# Mutations in a minibinder against a DUF3298 domain-containing protein

The target was a DUF3298 domain-containing protein from Burkholderiales.

Target sequence: MLMAACAVEQVPVKLASRMGDVPAQPVHLVKQINLQLDTGYTRTLKSDSMWLNAGSVEQGEVYRPYKDVFTVEGAHIHEAYLVVSDHKLVGFYLPAEQAFSPLRPGVPIAFQQ

Starting 68-residue minibinder: NLRSIGKNKNYSGKELRKLQKEDKKFIKEMVKLFDEYDGKLDDEKNRKIYKKKSKKIFKKYEKVLKQQ

A model of the two together, with the target as the first chain:
């Protein structure tokens, strides 16, 4: 029996870590976002959840959960950071896999200090 | 995982409290692991160790979710 439709898509990427002469401070998600993943699972990004800029990949800026853990699910559960480009959540960075997992279509996202 | 995966399942009050407890434990372990390796993941050797430790934590949590 084949289970290929359930796997989280992964594209190898390199994270360029944030270089900072100023310590990062967390940002707050403005509005709740409900996501339908290609794997059939759902995810909720809660309003006012806190995130830290962790650097960038080719696809955009990477935000990790602040003092929390975020996951995306498919055949397995993966730790995930948000990848944001042009005020859109375009996918996730998977730090253990060092891969980008696209979100199609991308969704609007905004943070505040 | 409990944050979203369990939304569509009918859990008893006891099952839900157990899952919430295991979710808190999972978060605490992952945050501790991240703090241990913060700033060290540019090194390939450290990334491999982080991946192994992360996988063990996730396997424990996945097992708890499947038992429900």
């Amino acid at each position: 029996m084949l289970m290929a439709a359930c796997a989280v898509e992964q594209v190898p990427v390199k994270l360029a870590s944030r270089m900072g002469d100023v310590p990062a401070q967390p940002v707050h998600l403005v509005k709740q976002i409900n996501l339908q993943l290609d794997t059939g699972y759902t995810r909720t990004l809660k309003s006012d959840s806190m995130w830290l800029n962790a650097g960038s990949v080719e696809q955009g800026e990477v935000y990790r959960p602040y003092k929390d853990v975020f996951t995306v699910e498919g055949a397995h559960i993966h730790e995930a950071y948000l990848v944001v480009s042009d005020h859109k959540l375009v996918g996730f960075y998977l730090p253990a896999e060092q891969a980008f997992s696209p979100l199609r279509p991308g969704v609007p996202i905004a943070f505040q200090q | 995982n409990l944050r979203s995966i369990g939304k569509n399942k009918n859990y008893s009050g006891k099952e839900l409290r157990k899952l919430q407890k295991e979710d808190k434990k999972f978060i605490k372990e992952m945050v501790k692991l991240f703090d241990e390796y913060d700033g060290k993941l540019d090194d390939e050797k450290n990334r491999k160790i982080y991946k192994k430790k992360s996988k063990k934590i996730f396997k424990k949590y996945e097992k708890v979710l499947k038992q429900q």

All structures and binding effects are model predictions and may differ from what experiments would show.

## Design 1: K7E

K7E was predicted to be affinity-neutral. Neither lysine nor glutamate at this binder loop position touched the target steadily, which probably explains why reversing the charge mattered little. The starting design remained the incumbent.

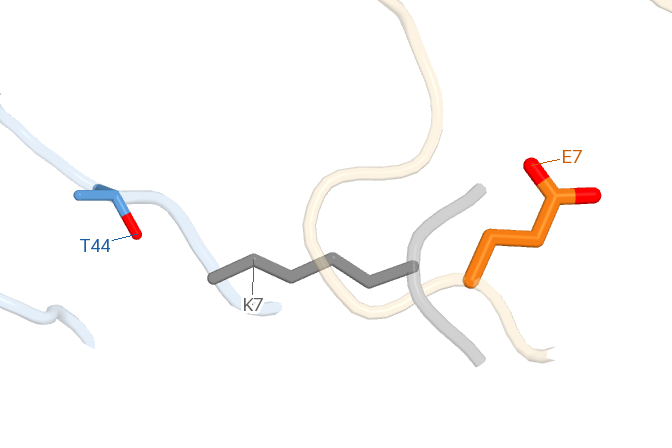
K7E near target Thr44, with the old side chain gray, the new one orange and target residues blue. In every panel, a dashed line is a polar contact in that particular model; only those that persist from model to model count as bonds in the text.

## Design 2: F58I and K66R

For F58I with K66R, the prediction was far better binding. In helix 2, Phe58 had rested against target Thr71, Ile77, His78 and Glu79, whereas the smaller isoleucine kept only Ile77. Arg66 grazed target His76, where lysine had made no steady contact. Elsewhere, binder Asn1 gained a hydrogen bond to target Lys46, and binder Met30 met target Glu79. Neither mutation could be credited alone, and both entered the new incumbent.

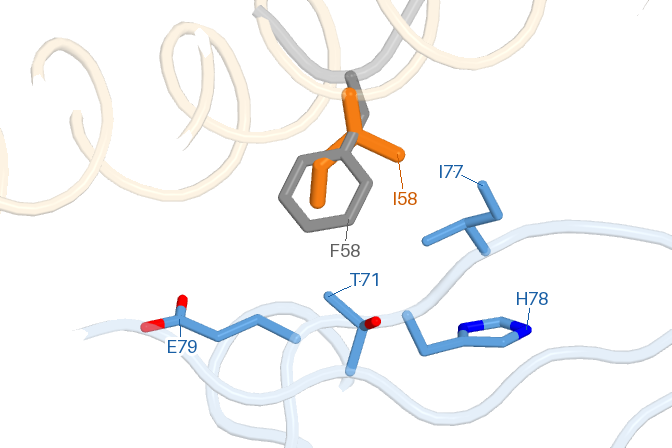
F58I with target Thr71, Ile77, His78 and Glu79.

## Design 3: V31S and Y61F

The V31S/Y61F variant underperformed the incumbent in predicted binding. Val31, in helix 1, had lain against target Lys67 and Asp68, contacts that the small, polar serine lost. Phe61 gave up tyrosine's faint contact with target Ile77. The Asn1 hydrogen bond also disappeared, and a new salt bridge from binder Arg66 to target Glu73 evidently did not compensate.

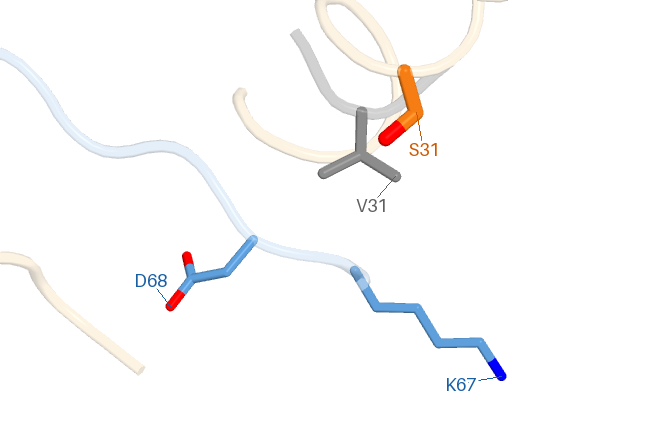
V31S with target Lys67 and Asp68.

## Design 4: S4D and R47E

Predicted affinity after S4D and R47E was greatly reduced. Both local contacts grew closer: Asp4 formed a salt bridge with target Arg43, and Glu47 hydrogen-bonded to target Gln98. However, the binder shifted, and its N-terminal loop lost contacts with target Tyr41, Lys46 and the Val69 backbone. The rearrangement may have cost more than the new pairings supplied.

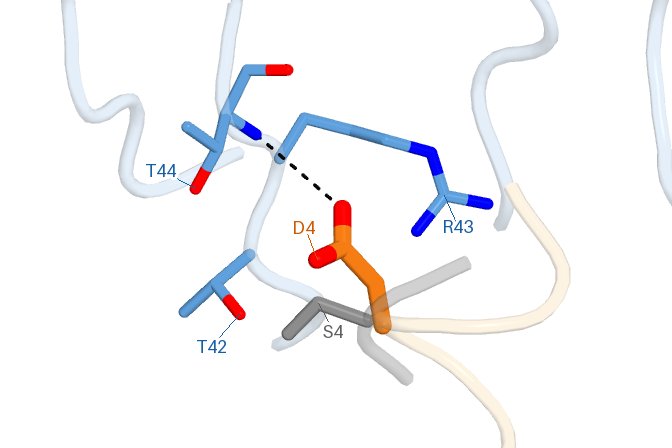
S4D with target Thr42, Arg43 and Thr44.

## Design 5: K51M and S54D

With K51M and S54D, modelled binding was on par with the incumbent's. Methionine preserved lysine's contact with target Ala96. Asp54 pressed closer to that alanine than serine had, but put a negative charge near target Glu79. As the binder moved, Ile58 reached target His78 and Glu79 while N-terminal contacts lapsed, so gains and losses may have cancelled. The pair was not kept.

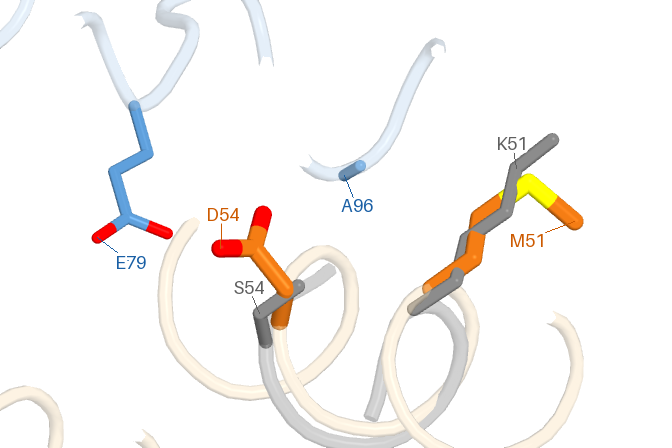
K51M and S54D with target Glu79 and Ala96.

## Design 6: R3N and F34L

Against R3N with F34L, the incumbent was predicted to be much the better binder. Arg3 had hydrogen-bonded to the target Val69 backbone despite the nearby positive charge of target Arg43; the shorter asparagine lay against target Thr44 instead. In helix 1, Leu34 lost phenylalanine's packing against target Arg64 and only brushed Asp68, Glu79 and Tyr81. Either loss could have contributed.

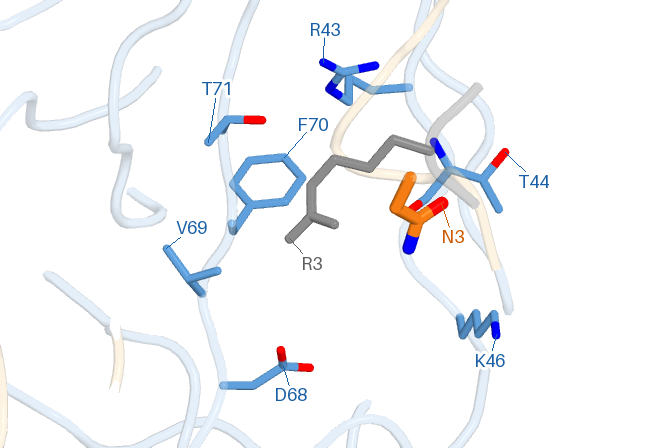
R3N with target residues including Arg43, Thr44 and Val69.

## Design 7: I27V and F34L

I27V with F34L was computed to be strongly affinity-reducing. Val27 preserved isoleucine's contact with target Val69, but Leu34 again failed to engage target Arg64, and contacts with target Lys46 and Tyr41 lapsed. Its presence in both poorly rated pairs cast suspicion on F34L without isolating it.

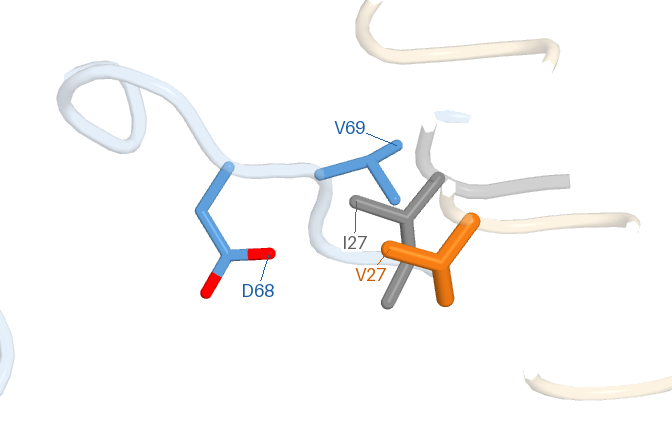
I27V with target Asp68 and Val69.

## Design 8: I27P and E62R

For I27P with E62R, the prediction was no real difference. Proline, although usually disruptive within a helix, still contacted target Val69. Arg62 lost glutamate's packing and hydrogen bond to the backbone at target Ile77. The binder shifted and shed N-terminal contacts, including the Arg3 hydrogen bond, perhaps offset by binder Leu65 meeting target Ile77 and Arg66 pairing with target Glu73. The incumbent stood.

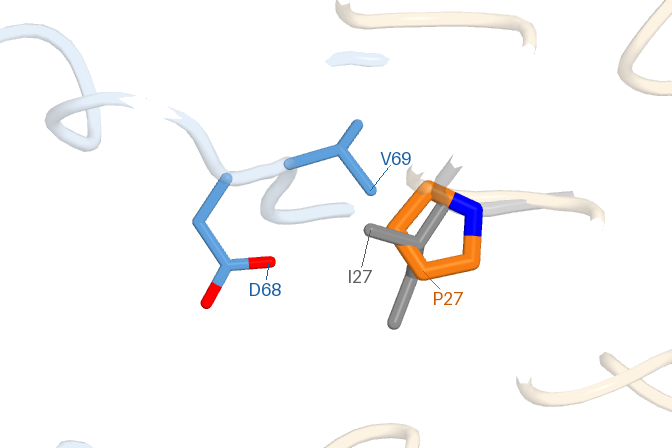
I27P with target Asp68 and Val69.

## Design 9: F34R

The F34R variant outperformed the incumbent in predicted binding. Arginine retained the packing against target Arg64 and added hydrogen bonds to the backbone of target Pro65 and Asp68. A long side chain tipped with hydrogen-bond donors apparently suited this site, despite the neighbouring like charge. The binder also resettled, losing the Lys46 and Tyr41 contacts while its Asp38 paired with target Arg64, Ile27 met target Asp68 and Tyr50 met target Ala96. F34R was carried forward.

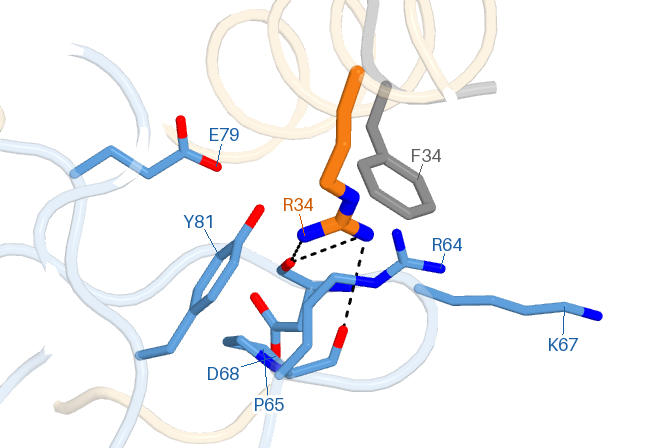
F34R with target residues including Arg64, Pro65, Asp68 and Glu79.

## Design 10: R66K

Computed affinity after R66K was reduced. In the incumbent, Arg66 now formed a salt bridge with target Glu73 and lay against Ile77, whereas lysine held neither contact. Since the charge was unchanged, arginine's reach and broad guanidinium group probably mattered. This reversal also suggested that K66R had contributed to the gain in design 2.

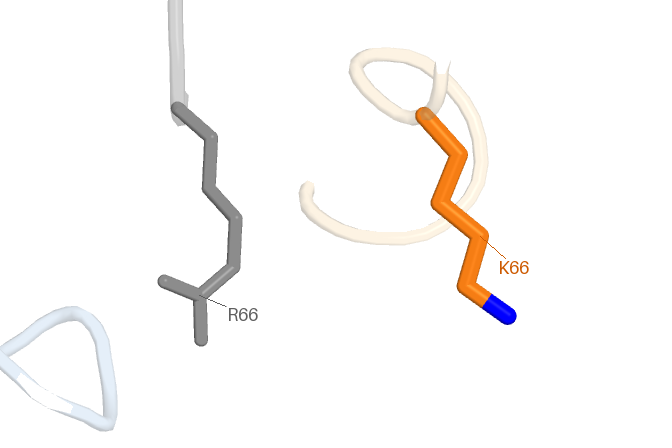
R66K, with the old binder laid onto the new pose and no target residue close enough to be drawn.

## Design 11: K51Q

After K51Q, predicted binding was level with the incumbent's. Glutamine contacted target Ala96 as lysine and methionine had, suggesting that this contact did not need a positive charge. Lys51 was retained.

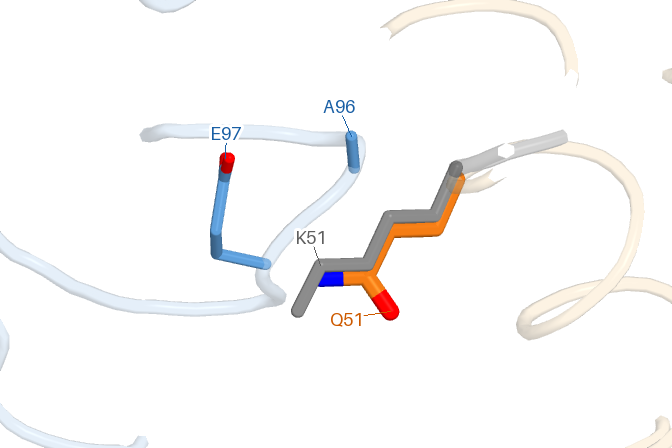
K51Q with target Ala96 and Glu97.

## Design 12: V31S and S54L

Compared with V31S plus S54L, the incumbent was expected to bind far better. Leu54 reached target Glu79, where serine had only skimmed Ala96, but Ser31 again lost target Lys67 and Asp68. The binder also lost Arg34's hydrogen bond to target Pro65 and Asp38's salt bridge with target Arg64. Val31 may help seat helix 1, although serine was never tested there alone.

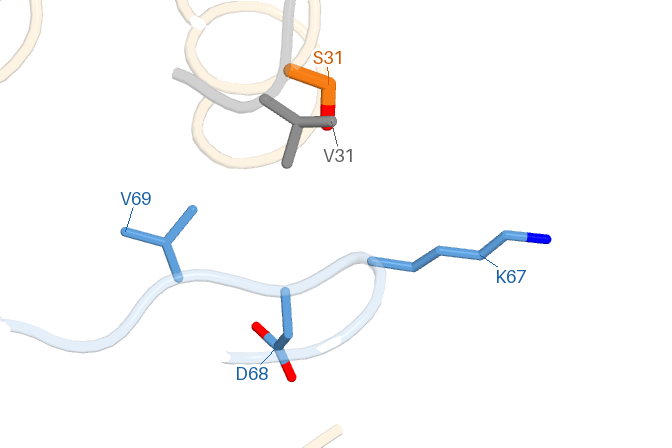
V31S with target Lys67, Asp68 and Val69.

## Design 13: R34E

R34E was predicted to be sharply affinity-reducing. Glutamate formed a salt bridge with target Arg64, but sat near the like-charged target Glu79 and could not donate arginine's hydrogen bonds to the backbone. The binder shifted, losing its Arg3–Val69, Ile27–Asp68 and Tyr50–Ala96 contacts with the target. Complementing the charge of Arg64 seemed less valuable here than satisfying the adjacent backbone.

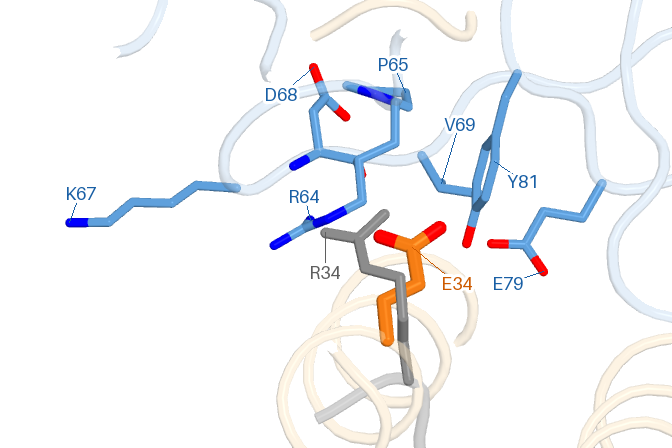
R34E with target residues including Arg64, Pro65, Asp68 and Glu79.

## Design 14: R34V and D38Q

For R34V with D38Q, the prediction was far worse binding. The short Val34 lost arginine's packing and hydrogen bonds, merely grazing target Val69 and Glu79. Neutral Gln38 gave up the salt bridge with target Arg64. The binder moved, and its Arg3 and Phe26 lost target Val69. Both mutations removed contacts around Arg64, so their effects could not be separated.

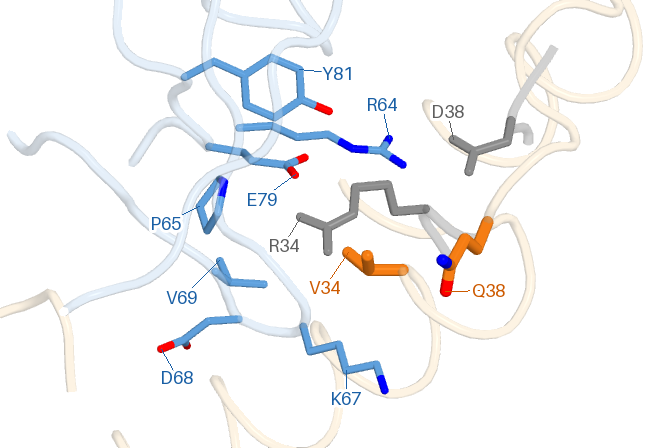
R34V and D38Q with target residues including Arg64, Val69 and Glu79.

## Design 15: D38E and I58F

The D38E/I58F variant surpassed the incumbent in modelled binding. The longer glutamate, in the loop after helix 1, kept the salt bridge with target Arg64 and also reached Met19. The restored Phe58 covered target Thr71, His78 and Glu79 as well as Ile77. Binder Lys51 gained a salt bridge with target Glu97, and Arg47 met target Ala96. Either larger side chain could have helped, and both were carried forward.

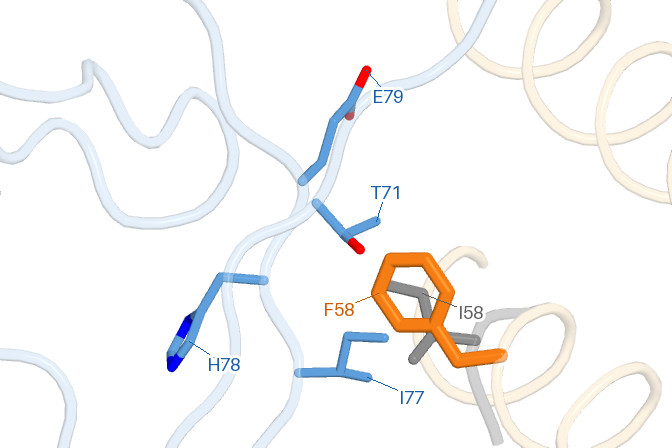
I58F with target Thr71, Ile77, His78 and Glu79.

## Design 16: N1D

Predicted affinity after N1D was essentially unchanged. Asn1 had only skimmed target Lys46 and Asp68, and aspartate placed a like charge near the latter. A flexible terminus may accommodate such repulsion cheaply. The incumbent stayed.

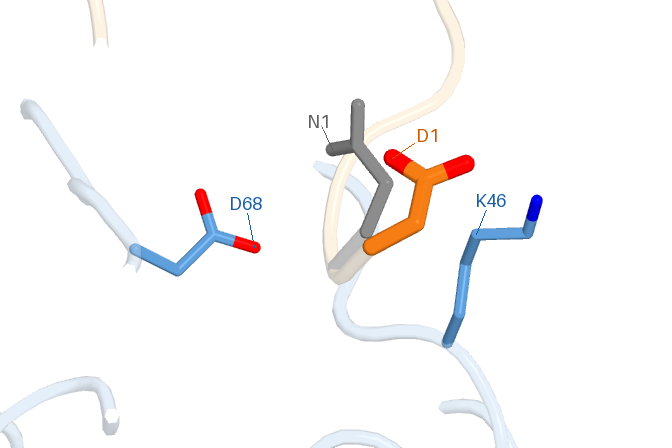
N1D with target Lys46 and Asp68.

## Design 17: F58Y

With F58Y, computed binding was comparable to the incumbent's. Tyrosine kept target Ile77 and exchanged phenylalanine's broader packing for a hydrogen bond to the target Glu79 backbone, while binder Ile27 lost target Val69. The trade appeared even, and Phe58 remained.

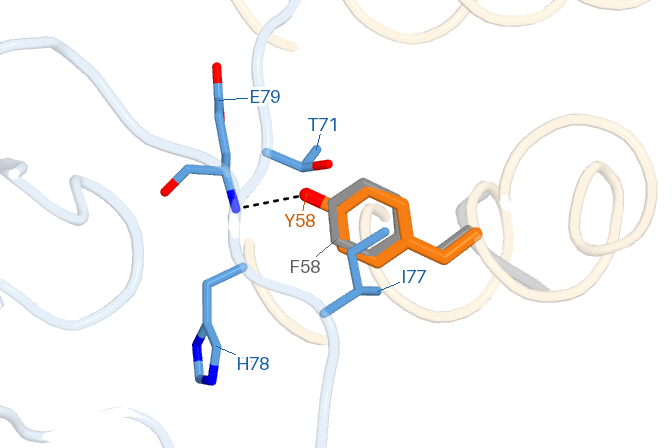
F58Y with target Thr71, Ile77, His78 and Glu79.

## Design 18: D42Q

D42Q was predicted to match the incumbent as a binder and was not adopted. This loop residue exchanged a glancing contact with target Gln98 for one with Leu15, so it probably contributed little in either form.

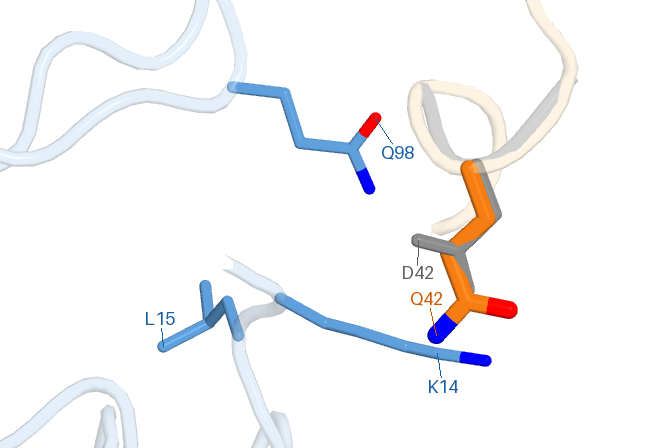
D42Q with target Lys14, Leu15 and Gln98.

## Design 19: S4D and I5L

S4D with I5L was computed to be affinity-neutral and was not kept. Like serine, Asp4 only brushed target Lys46, and neither residue at position 5 made steady contact. Binder Leu2 lost its backbone hydrogen bond with target Lys46, while Asn1 gained a bond there and Arg3 paired with target Asp68. The loop seemed able to substitute one contact for another.

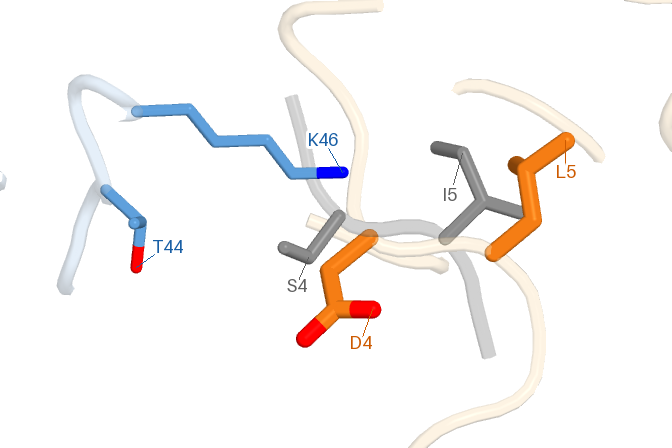
S4D and I5L with target Thr44 and Lys46.

## The final design

Design 15 was the best overall, with a confidently modelled interface and far better predicted binding than the start. It carried F34R, D38E and K66R, position 58 having returned to phenylalanine.

Final sequence: NLRSIGKNKNYSGKELRKLQKEDKKFIKEMVKLRDEYEGKLDDEKNRKIYKKKSKKIFKKYEKVLRQQ

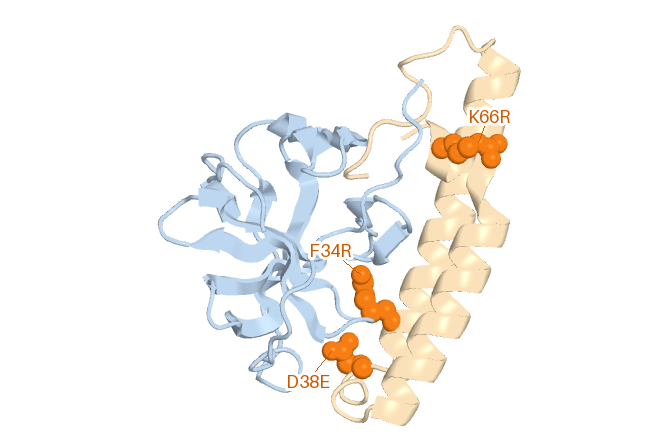
The final complex, with the target pale blue, the binder pale orange and side chains differing from the start as orange spheres.

## What the target wants from a binder

The predictions favored arginine at binder position 34, resting against target Arg64, hydrogen-bonding to the Pro65 and Asp68 backbone and, in the final complex, pairing with Glu79. Position 38 suited an acid that could pair with Arg64. Hydrophobic binder residues Phe26, Ile27, Met30 and Val31 covered the target loop from Lys67 to Val69.

In helix 2, position 58 accepted phenylalanine or tyrosine against target Ile77, a contact isoleucine also kept. Arginine was preferred to lysine at 66, although its Glu73 salt bridge was not among the final complex's main contacts. Binder Arg47, Tyr50 and Lys51 covered target Ala96 to Gln98. At the N-terminus, Arg3 bonded to the target Val69 backbone, and Leu2, never mutated, lay against target Trp51, Pro65 and Phe70. Positions 1, 7, 42 and 51 tolerated the single mutations tried.

The predictions argued against glutamate at 34 and, from paired mutations only, against leucine or valine there and serine at 31. They did not reliably reward a new salt bridge, particularly when the binder shifted and lost established contacts.